Shaping an antibody against holo-(acyl-carrier protein) synthase

Holo-(acyl-carrier protein) synthase, here from Bacilli, attaches the phosphopantetheine arm that acyl carrier protein needs for fatty acid synthesis. The site in question combines a helical surface near the start of the sequence shown with a loop and strand near its end.

Target sequence: MLTAKEMERFNSLKGRRQIEYLAGRWSAKEAFSKAMGTGIGKLGFQDLEVLNNERGAPYFSQAPFSGKIWLSISHTDQFVTASVILEENHES

Starting antibody Fv: VH: EVQLVQSGAEVKKPGSSVKVSCKASGYTAPFYLASWVRQAPGQGLEWMGEIFVKFEPVYYAQKFQGRVTITADESTSTAYMELSSLRSEDTAVYYCARSRQLDFGIFAYWGQGTLVTVSS VL: NFMLTQPHSVSESPGKTVTISCTRSSGSIGSNSVQWYQQRPGSAPTTVIYRNSERPSGVPDRFSGSIDSSSNSASLTISGLKTEDEADYYCQSADYDKMIAVFGGGTKLTVL

Predicted complex (target, then binder):
């Protein structure tokens, strides 16, 4: 389910942070698939990659969408949610 | 609510393997952790391992490392525990248990148990 | 790995209060949440306390849980004892760095 870079980050985490990481990445990719209207399963999870920028915010480093992708991930002890907004390019 | 239904009792010979299944119903959250816990006759509860069902990282008790394999099939909502190289001291009731979502090692729901008897 | 030590048995009369202790051998009791499970003879365990002191839906409020950092222990307290409370009780905790779960040895509660 994870790309090579995501797997490297997963393996560097310990304990409960691994579970949170997996849940967050799945939720982000599911939210992207929902925003595209494709649903999970038609997009391979390895076609999507979510990394963190220098400020620690998550973003899609790899996705089949050429416009801007806005991503947020939040979680509690029991739940994780993600929101994705796709913004089309204005050049055409 | 969530219900965990396990496969039926088994009688096995030493040296063989057993695979116990645990099917969840009434589950509404997108992912959860599933554990296997056993109880030998007259003994206490003993944790064997836990899987994060959707993503399949598995965490095993050291005592069982190398002999136990915990897997899951999300499409059927079923978790599995396979114990190999069976010995008479593996005779026990094997329980599946499930946490709520991200709560590793917090068992909210329990299956009915599966008796595995290992005898010559 | 740490151990959780419980008394082997406790007994008390109907209507009274009993406390079952659960002492952690190494590391802080407060580092990970403590759960309590009830197991009646011939039955699967059920959860009566999770996250130190929380009750699942359907568990009576006469069941309560607490932790005590000074003794490095958790306690299950059952007030207003009923004969149906006669069961084995297990505490359980985890080590989130090693990703393991640990059960106490269990306590047989007899209601006389």
């Amino acid at each position: 389910m994870l790309t090579a870079k995501e797997m490297e980050r997963f393996n560097s985490l310990k304990g409960r942070r691994q579970i949170e990481y997996l849940a967050g990445r799945w939720s982000a990719k599911e939210a992207f698939s929902k925003a595209m209207g494709t649903g999970i399963g038609k997009l391979g999870f390895q076609d999507l990659e979510v990394l963190n920028n220098e400020r620690g915010a998550p973003y899609f480093s790899q996705a089949p969408f050429s416009g801007k992708i806005w991503l947020s991930i939040s979680h509690t002890d029991q739940f994780v949610t993600a929101s994705v907004i796709l913004e089309e390019n204005h050049e055409s | 609510e969530v219900q965990l239904v396990q496969s039926g009792a088994e009688v096995k010979k030493p040296g063989s393997s057993v695979k116990v299944s645990c099917k969840a119903s009434g589950y509404t959250a997108p992912f959860y952790l599933a554990s296997w816990v056993r109880q030998a006759p007259g003994q206490g509860l003993e944790w064997m391992g836990e899987i994060f069902v959707k993503f399949e990282p598995v965490y095993y008790a050291q005592k069982f490392q190398g002999r136990v394999t915990i897997t899951a099939d999300e499409s059927t909502s079923t978790a599995y525990m396979e114990l190999s190289s069976l010995r008479s001291e593996d005779t026990a009731v094997y329980y599946c248990a499930r946490s709520r979502q991200l709560d590793f090692g917090i068992f909210a729901y329990w299956g009915q148990g599966t008796l595995v008897t290992v005898s010559s | 790995n740490f151990m959780l030590t419980q008394p082997h048995s406790v007994s008390e009369s109907p209507g009274k209060t009993v406390t079952i202790s659960c002492t952690r051998s190494s590391g802080s009791i407060g580092s990970n949440s403590v759960q309590w499970y009830q197991q009646r003879p011939g039955s699967a365990p059920t959860t009566v306390i999770y996250r130190n002191s929380e009750r699942p839906s359907g568990v009576p409020d006469r069941f309560s849980g607490s932790i005590d950092s000074s003794s490095n222990s958790a306690s299950l307290t059952i007030s207003g004892l009923k004969t149906e409370d006669e069961a084995d009780y297990y505490c359980q905790s985890a080590d989130y760095d090693k990703m393991i779960a640990v059960f106490g040895g269990g306590t047989k509660l007899t209601v006389l």

HC and LC mark the antibody's heavy and light chains, and residues are numbered sequentially along each chain. All structures and outcomes here are computed, with each verdict resting on a predicted interface's score and not on an experiment. Each variant is made from the best design so far, called the incumbent.

1. HC Leu33→Met is predicted to diminish binding, so the starting design stays. This change in CDR-H1 trades a branched hydrophobic side chain for a longer, more flexible one. Neither antibody can be placed reliably on the target, leaving no contacts to explain the difference.

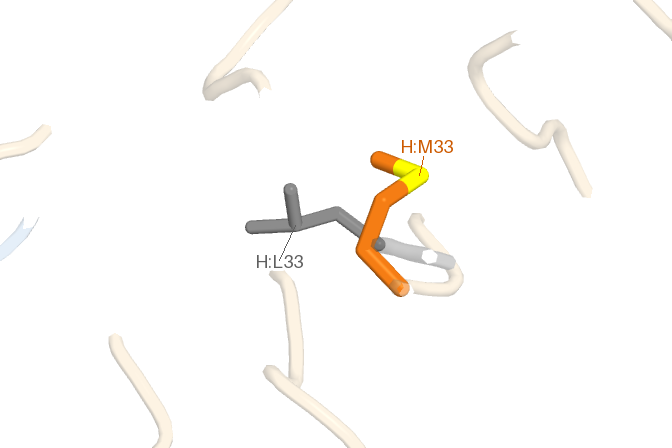
HC Leu33→Met, with the old binder laid onto the new pose, the old side chain gray and the new one orange; target residues, blue in close-ups, are too distant to appear. These views use one predicted model apiece and draw its polar contacts as dashes; only those that persist from model to model count as bonds in the text.

2. With HC Glu56→Gln, the modelled interface improves, and this variant becomes the incumbent. The change removes a negative charge from CDR-H2 while keeping nearly the same shape. The antibody now settles into a defined position, but HC Gln56 has no consistent partner on the target, so the benefit may be indirect.

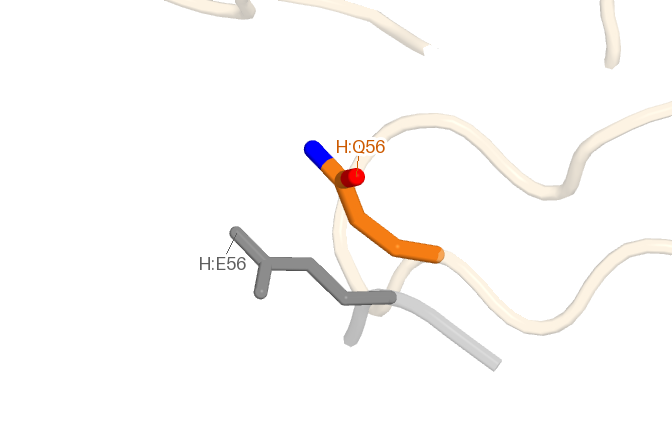
HC Glu56→Gln, with no target residue near enough to draw.

3. HC Leu33→Phe + LC Ser33→Gly is predicted to bind better, and both changes are kept. HC Leu33 only grazes target Ile19, whereas the phenylalanine rests against it, plausibly because a broad ring covers this hydrophobic helix residue more fully. LC position 33, in CDR-L1, has no stable contact before or after, though it may share the credit. Elsewhere, HC Gln101 gains a hydrogen bond to the backbone of target Gln78, and HC Tyr59 loses its bond to target Gln18. HC Leu102 also comes away from target Ala23, and HC Phe104 from target Ile19.

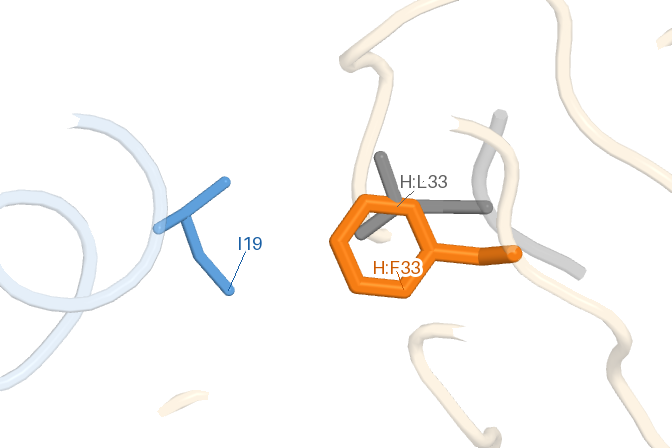
HC Leu33→Phe beside target Ile19.

4. HC Phe31→Ala + HC Phe55→Trp is far inferior by the score and is dropped. In the incumbent, HC Phe31 in CDR-H1 lies against target Ala23, Trp26 and Val80, while HC Phe55 in CDR-H2 meets target Met1, Leu22, Ala23 and Trp26. The variant has no dependable placement. Alanine probably leaves a gap on this greasy patch and tryptophan may crowd it, but their effects cannot be separated.

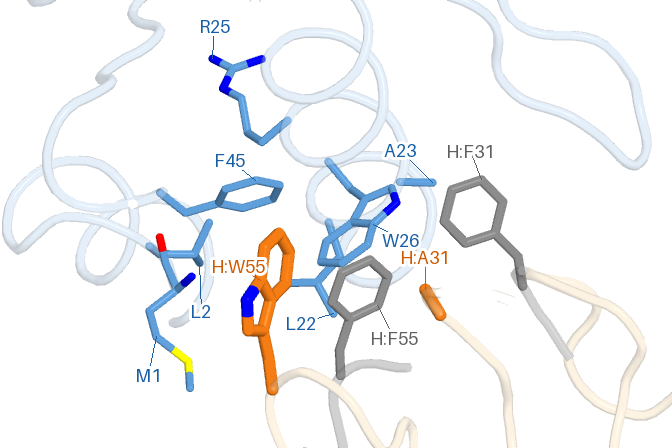
HC Phe31→Ala + HC Phe55→Trp among target residues including Met1, Leu22, Ala23 and Trp26.

5. For HC Phe52→Ile + HC Tyr59→Phe, predicted binding is sharply reduced, and the incumbent stands. Both original CDR-H2 residues touch target Ile19, and HC Phe52 also reaches target Leu22. With a ring removed at one position and a hydroxyl at the other, the binding mode becomes uncertain. Hydrophobic character alone seems insufficient here.

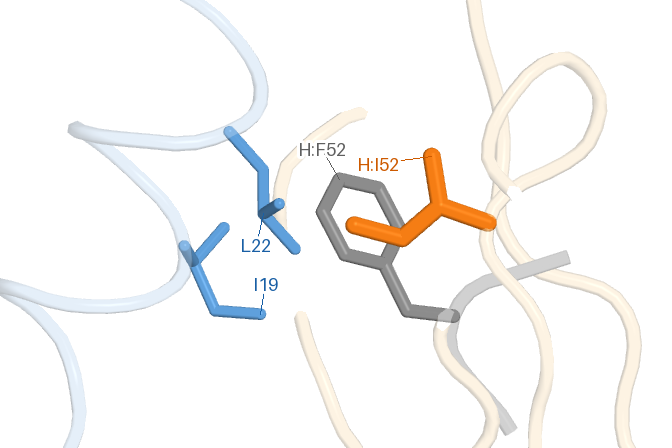
HC Phe52→Ile with target Ile19 and Leu22.

6. HC Phe52→Ile + HC Leu102→Tyr is predicted to bind worse and is set aside. The ring over target Ile19 and Leu22 goes again, while the CDR-H3 leucine against target Phe79 becomes larger and more polar. No clear arrangement emerges for the complex, and either change could be responsible.

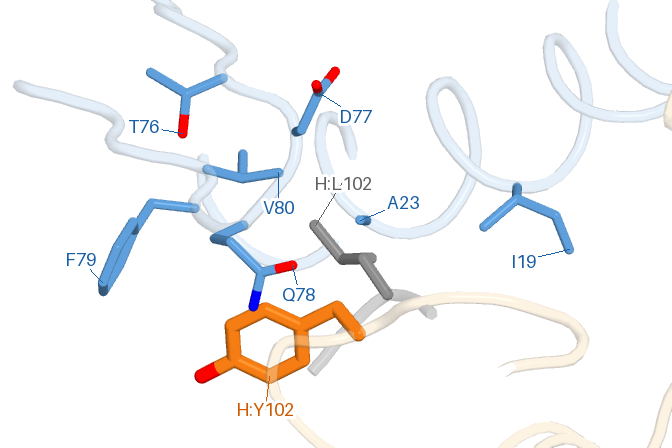
HC Leu102→Tyr, laid onto the earlier design's pose, near target Ile19, Ala23 and Thr76 through Val80.

7. On making HC Phe52→Val + HC Asp103→Arg, the modelled interface deteriorates greatly, so neither change is kept. Valine likely falls short of the target Ile19 and Leu22 surface that phenylalanine covers. HC Asp103 in CDR-H3 only brushes target Gln78, but arginine reverses its charge and adds bulk. The variant's placement is too uncertain to show which matters more.

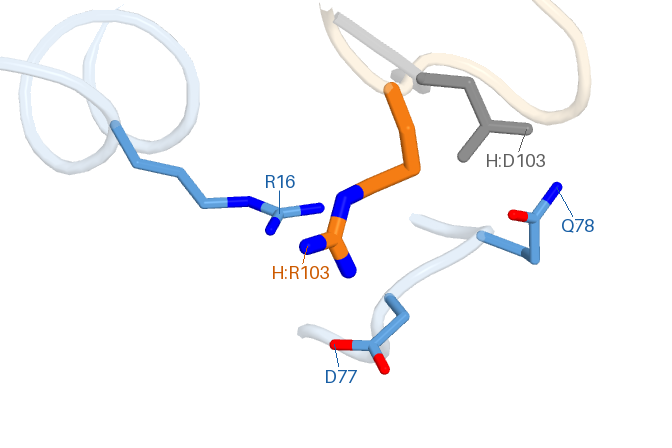
HC Asp103→Arg, laid onto the earlier design's pose, near target Arg16, Asp77 and Gln78.

8. LC Lys98→Glu + LC Met99→Leu is predicted to boost binding, giving a new incumbent. In CDR-L3, the leucine sits on target Gly15 and Ile19 just as methionine does, perhaps fitting better because it is less flexible. LC position 98 has no persistent contact in either form, although a negative charge may suit nearby target Lys14. Meanwhile, HC Phe104 returns to target Ile19 and HC Tyr59 leaves it. The gain belongs to the pair of changes together.

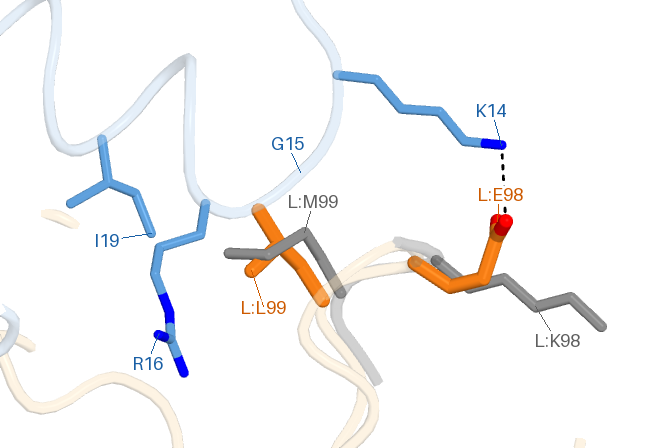
LC Lys98→Glu + LC Met99→Leu with target Lys14, Gly15, Arg16 and Ile19.

9. HC Phe33→Met + LC Leu99→Tyr is predicted to bind much worse and is discarded. Both original residues press on target Ile19, with LC Leu99 also against target Gly15. The variant no longer docks convincingly. Losing the HC ring may loosen the packing, and tyrosine may be too large so close to the target's backbone.

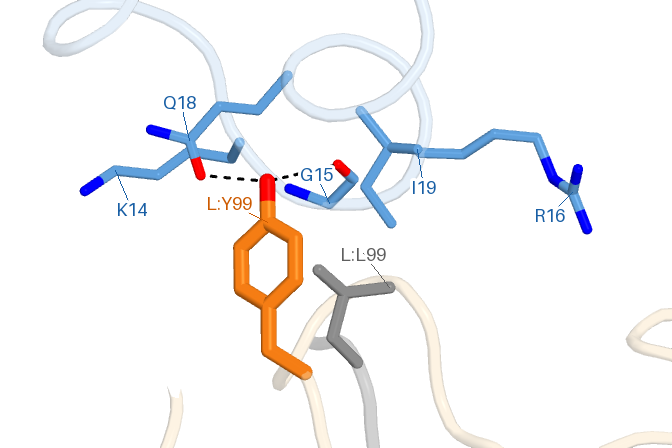
LC Leu99→Tyr near target Lys14, Gly15, Arg16, Gln18 and Ile19.

10. After LC Glu98→Asp, predicted binding is essentially unchanged, and glutamate stays. Neither acid holds a steady contact with the target in this comparison, which may be why shortening the side chain while keeping its charge matters so little.

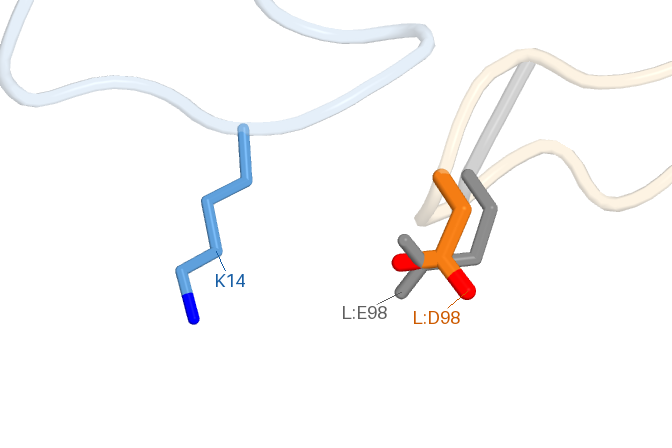
LC Glu98→Asp near target Lys14.

11. HC Phe52→Leu + LC Leu99→Met is predicted to diminish binding substantially, leaving the incumbent in place. HC Leu52 keeps target Leu22 and LC Met99 keeps target Gly15, but both lose target Ile19, as does HC Phe104. HC Phe55 also parts from target Ala23, and HC Leu102 from target Phe79. A new contact between HC Pro57 and target Phe10 does not compensate. Since LC Met99 reaches target Ile19 in an earlier incumbent, the missing ring is the likelier cause, though it is not tested alone.

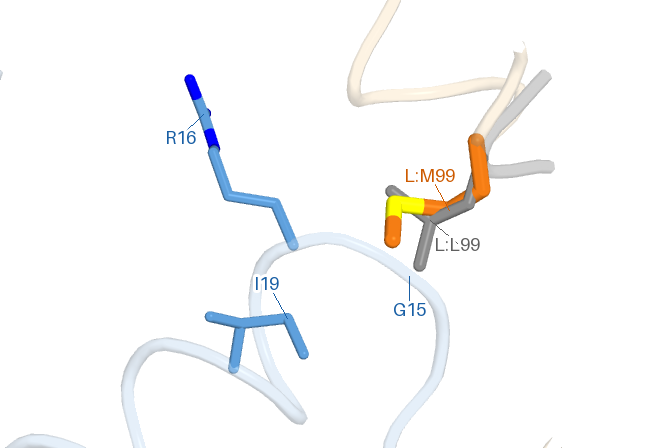
LC Leu99→Met with target Gly15, Arg16 and Ile19.

12. With HC Leu102→Gly + HC Phe104→Met, the modelled interface deteriorates severely, and the variant is dropped. In the incumbent's CDR-H3, the leucine lies against target Gln78 and Phe79, and the phenylalanine against target Ile19. Removing one side chain and making the other flexible probably weakens this bridge between target loop and helix, and the antibody is left without a well-defined position.

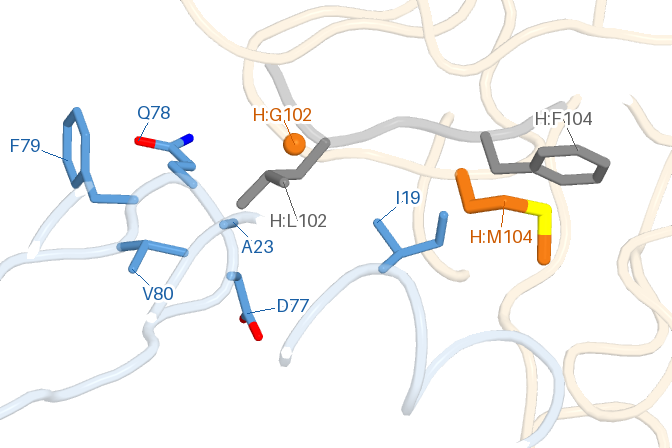
HC Leu102→Gly + HC Phe104→Met near target Ile19, Ala23 and Asp77 through Val80.

13. HC Gln101→Gly is superior by the score and is carried forward. This CDR-H3 position only skims target Gln78 before and after. The difference appears next door, where HC Leu102 gains packing against target Ala23 and Val80, plus a backbone-to-backbone hydrogen bond with target Gln78. Glycine's small size and backbone freedom probably let its neighbour settle more deeply.

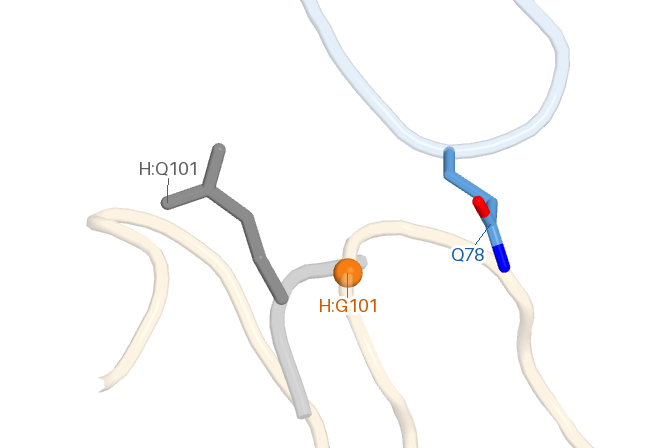
HC Gln101→Gly beside target Gln78.

14. LC Gly30→Ala leaves predicted binding about level, so glycine remains. Neither residue engages the target consistently from this spot in CDR-L1, and the added methyl group apparently has little to gain or disturb.

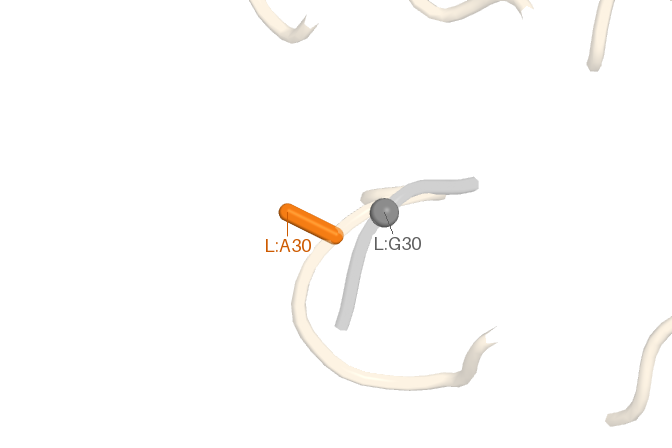
LC Gly30→Ala, with no target residue within drawing range.

15. For HC Pro57→Met + HC Phe107→Pro, predicted binding is improved, and both changes are adopted. HC Pro57 in CDR-H2 has no lasting contact, but methionine reaches target Phe10 and Leu22, while HC Phe52 gives up its contact with the latter. A long, pliable side chain plausibly suits this extension of the hydrophobic patch. HC position 107 in CDR-H3 has no regular target partner either way, yet proline could contribute by reshaping the loop.

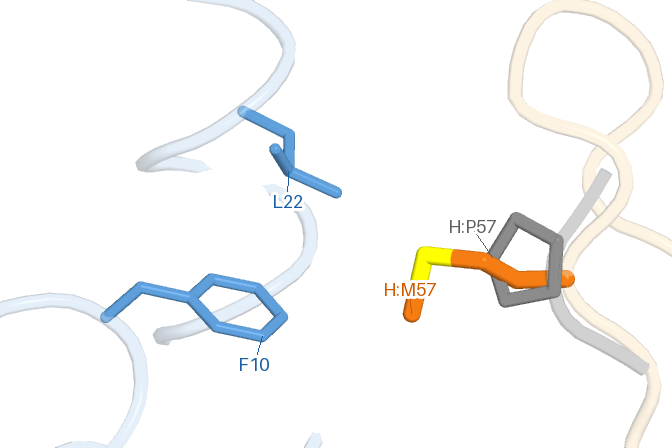
HC Pro57→Met with target Phe10 and Leu22.

Variant 15 is the best design overall, with a confidently modelled interface and far better predicted binding than the start. It carries HC Leu33→Phe + HC Glu56→Gln + HC Pro57→Met + HC Gln101→Gly + HC Phe107→Pro + LC Ser33→Gly + LC Lys98→Glu + LC Met99→Leu.

Final sequences: VH: EVQLVQSGAEVKKPGSSVKVSCKASGYTAPFYFASWVRQAPGQGLEWMGEIFVKFQMVYYAQKFQGRVTITADESTSTAYMELSSLRSEDTAVYYCARSRGLDFGIPAYWGQGTLVTVSS VL: NFMLTQPHSVSESPGKTVTISCTRSSGSIGSNGVQWYQQRPGSAPTTVIYRNSERPSGVPDRFSGSIDSSSNSASLTISGLKTEDEADYYCQSADYDELIAVFGGGTKLTVL

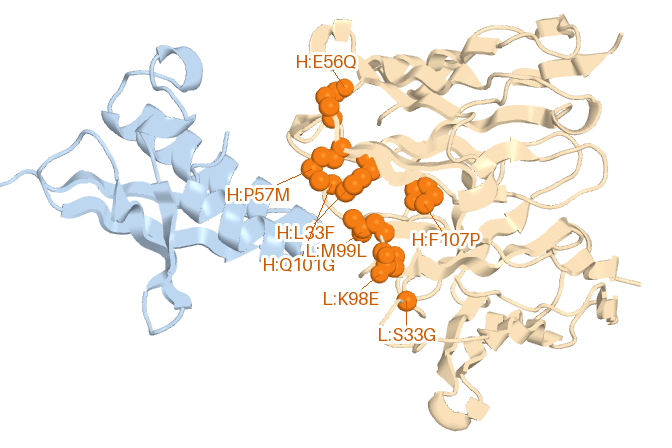
The whole final complex, with the target pale blue, the binder pale orange and side chains that differ from the start as orange spheres.

The predictions favor a binder that covers the target's hydrophobic helical face with well-fitted nonpolar side chains. HC Phe33, HC Phe52 and LC Leu99 gather around target Ile19. HC Phe31, HC Lys54 and HC Phe55 lie against target Trp26, and HC Met57 extends the coverage to target Phe10 and Leu22. In CDR-H3, they favor leucine at HC 102, linking target Ala23 to the Gln78–Val80 stretch, with glycine just before it.

Polar contacts complete the modelled interface. Target Gln78 packs against HC Arg100 and hydrogen bonds with HC Asp103, while LC Tyr96 and LC Asp97 pair backbone to backbone with target Arg16 and Gly15, respectively. Complementary charges form salt bridges in the final model, LC Arg51 with target Asp77 and LC Glu98 with target Lys14.

The predictions disfavor methionine at HC 33 and variants that replace the ring at HC 52 with an aliphatic side chain. They also disfavor variants that shrink or strip the side chains at HC 31, 102 and 104, put larger aromatics at HC 55, HC 102 or LC 99, or reverse the charge at HC 103. Most of that evidence comes from paired changes, so it supports preserving the overall fit more firmly than any rule for a single position.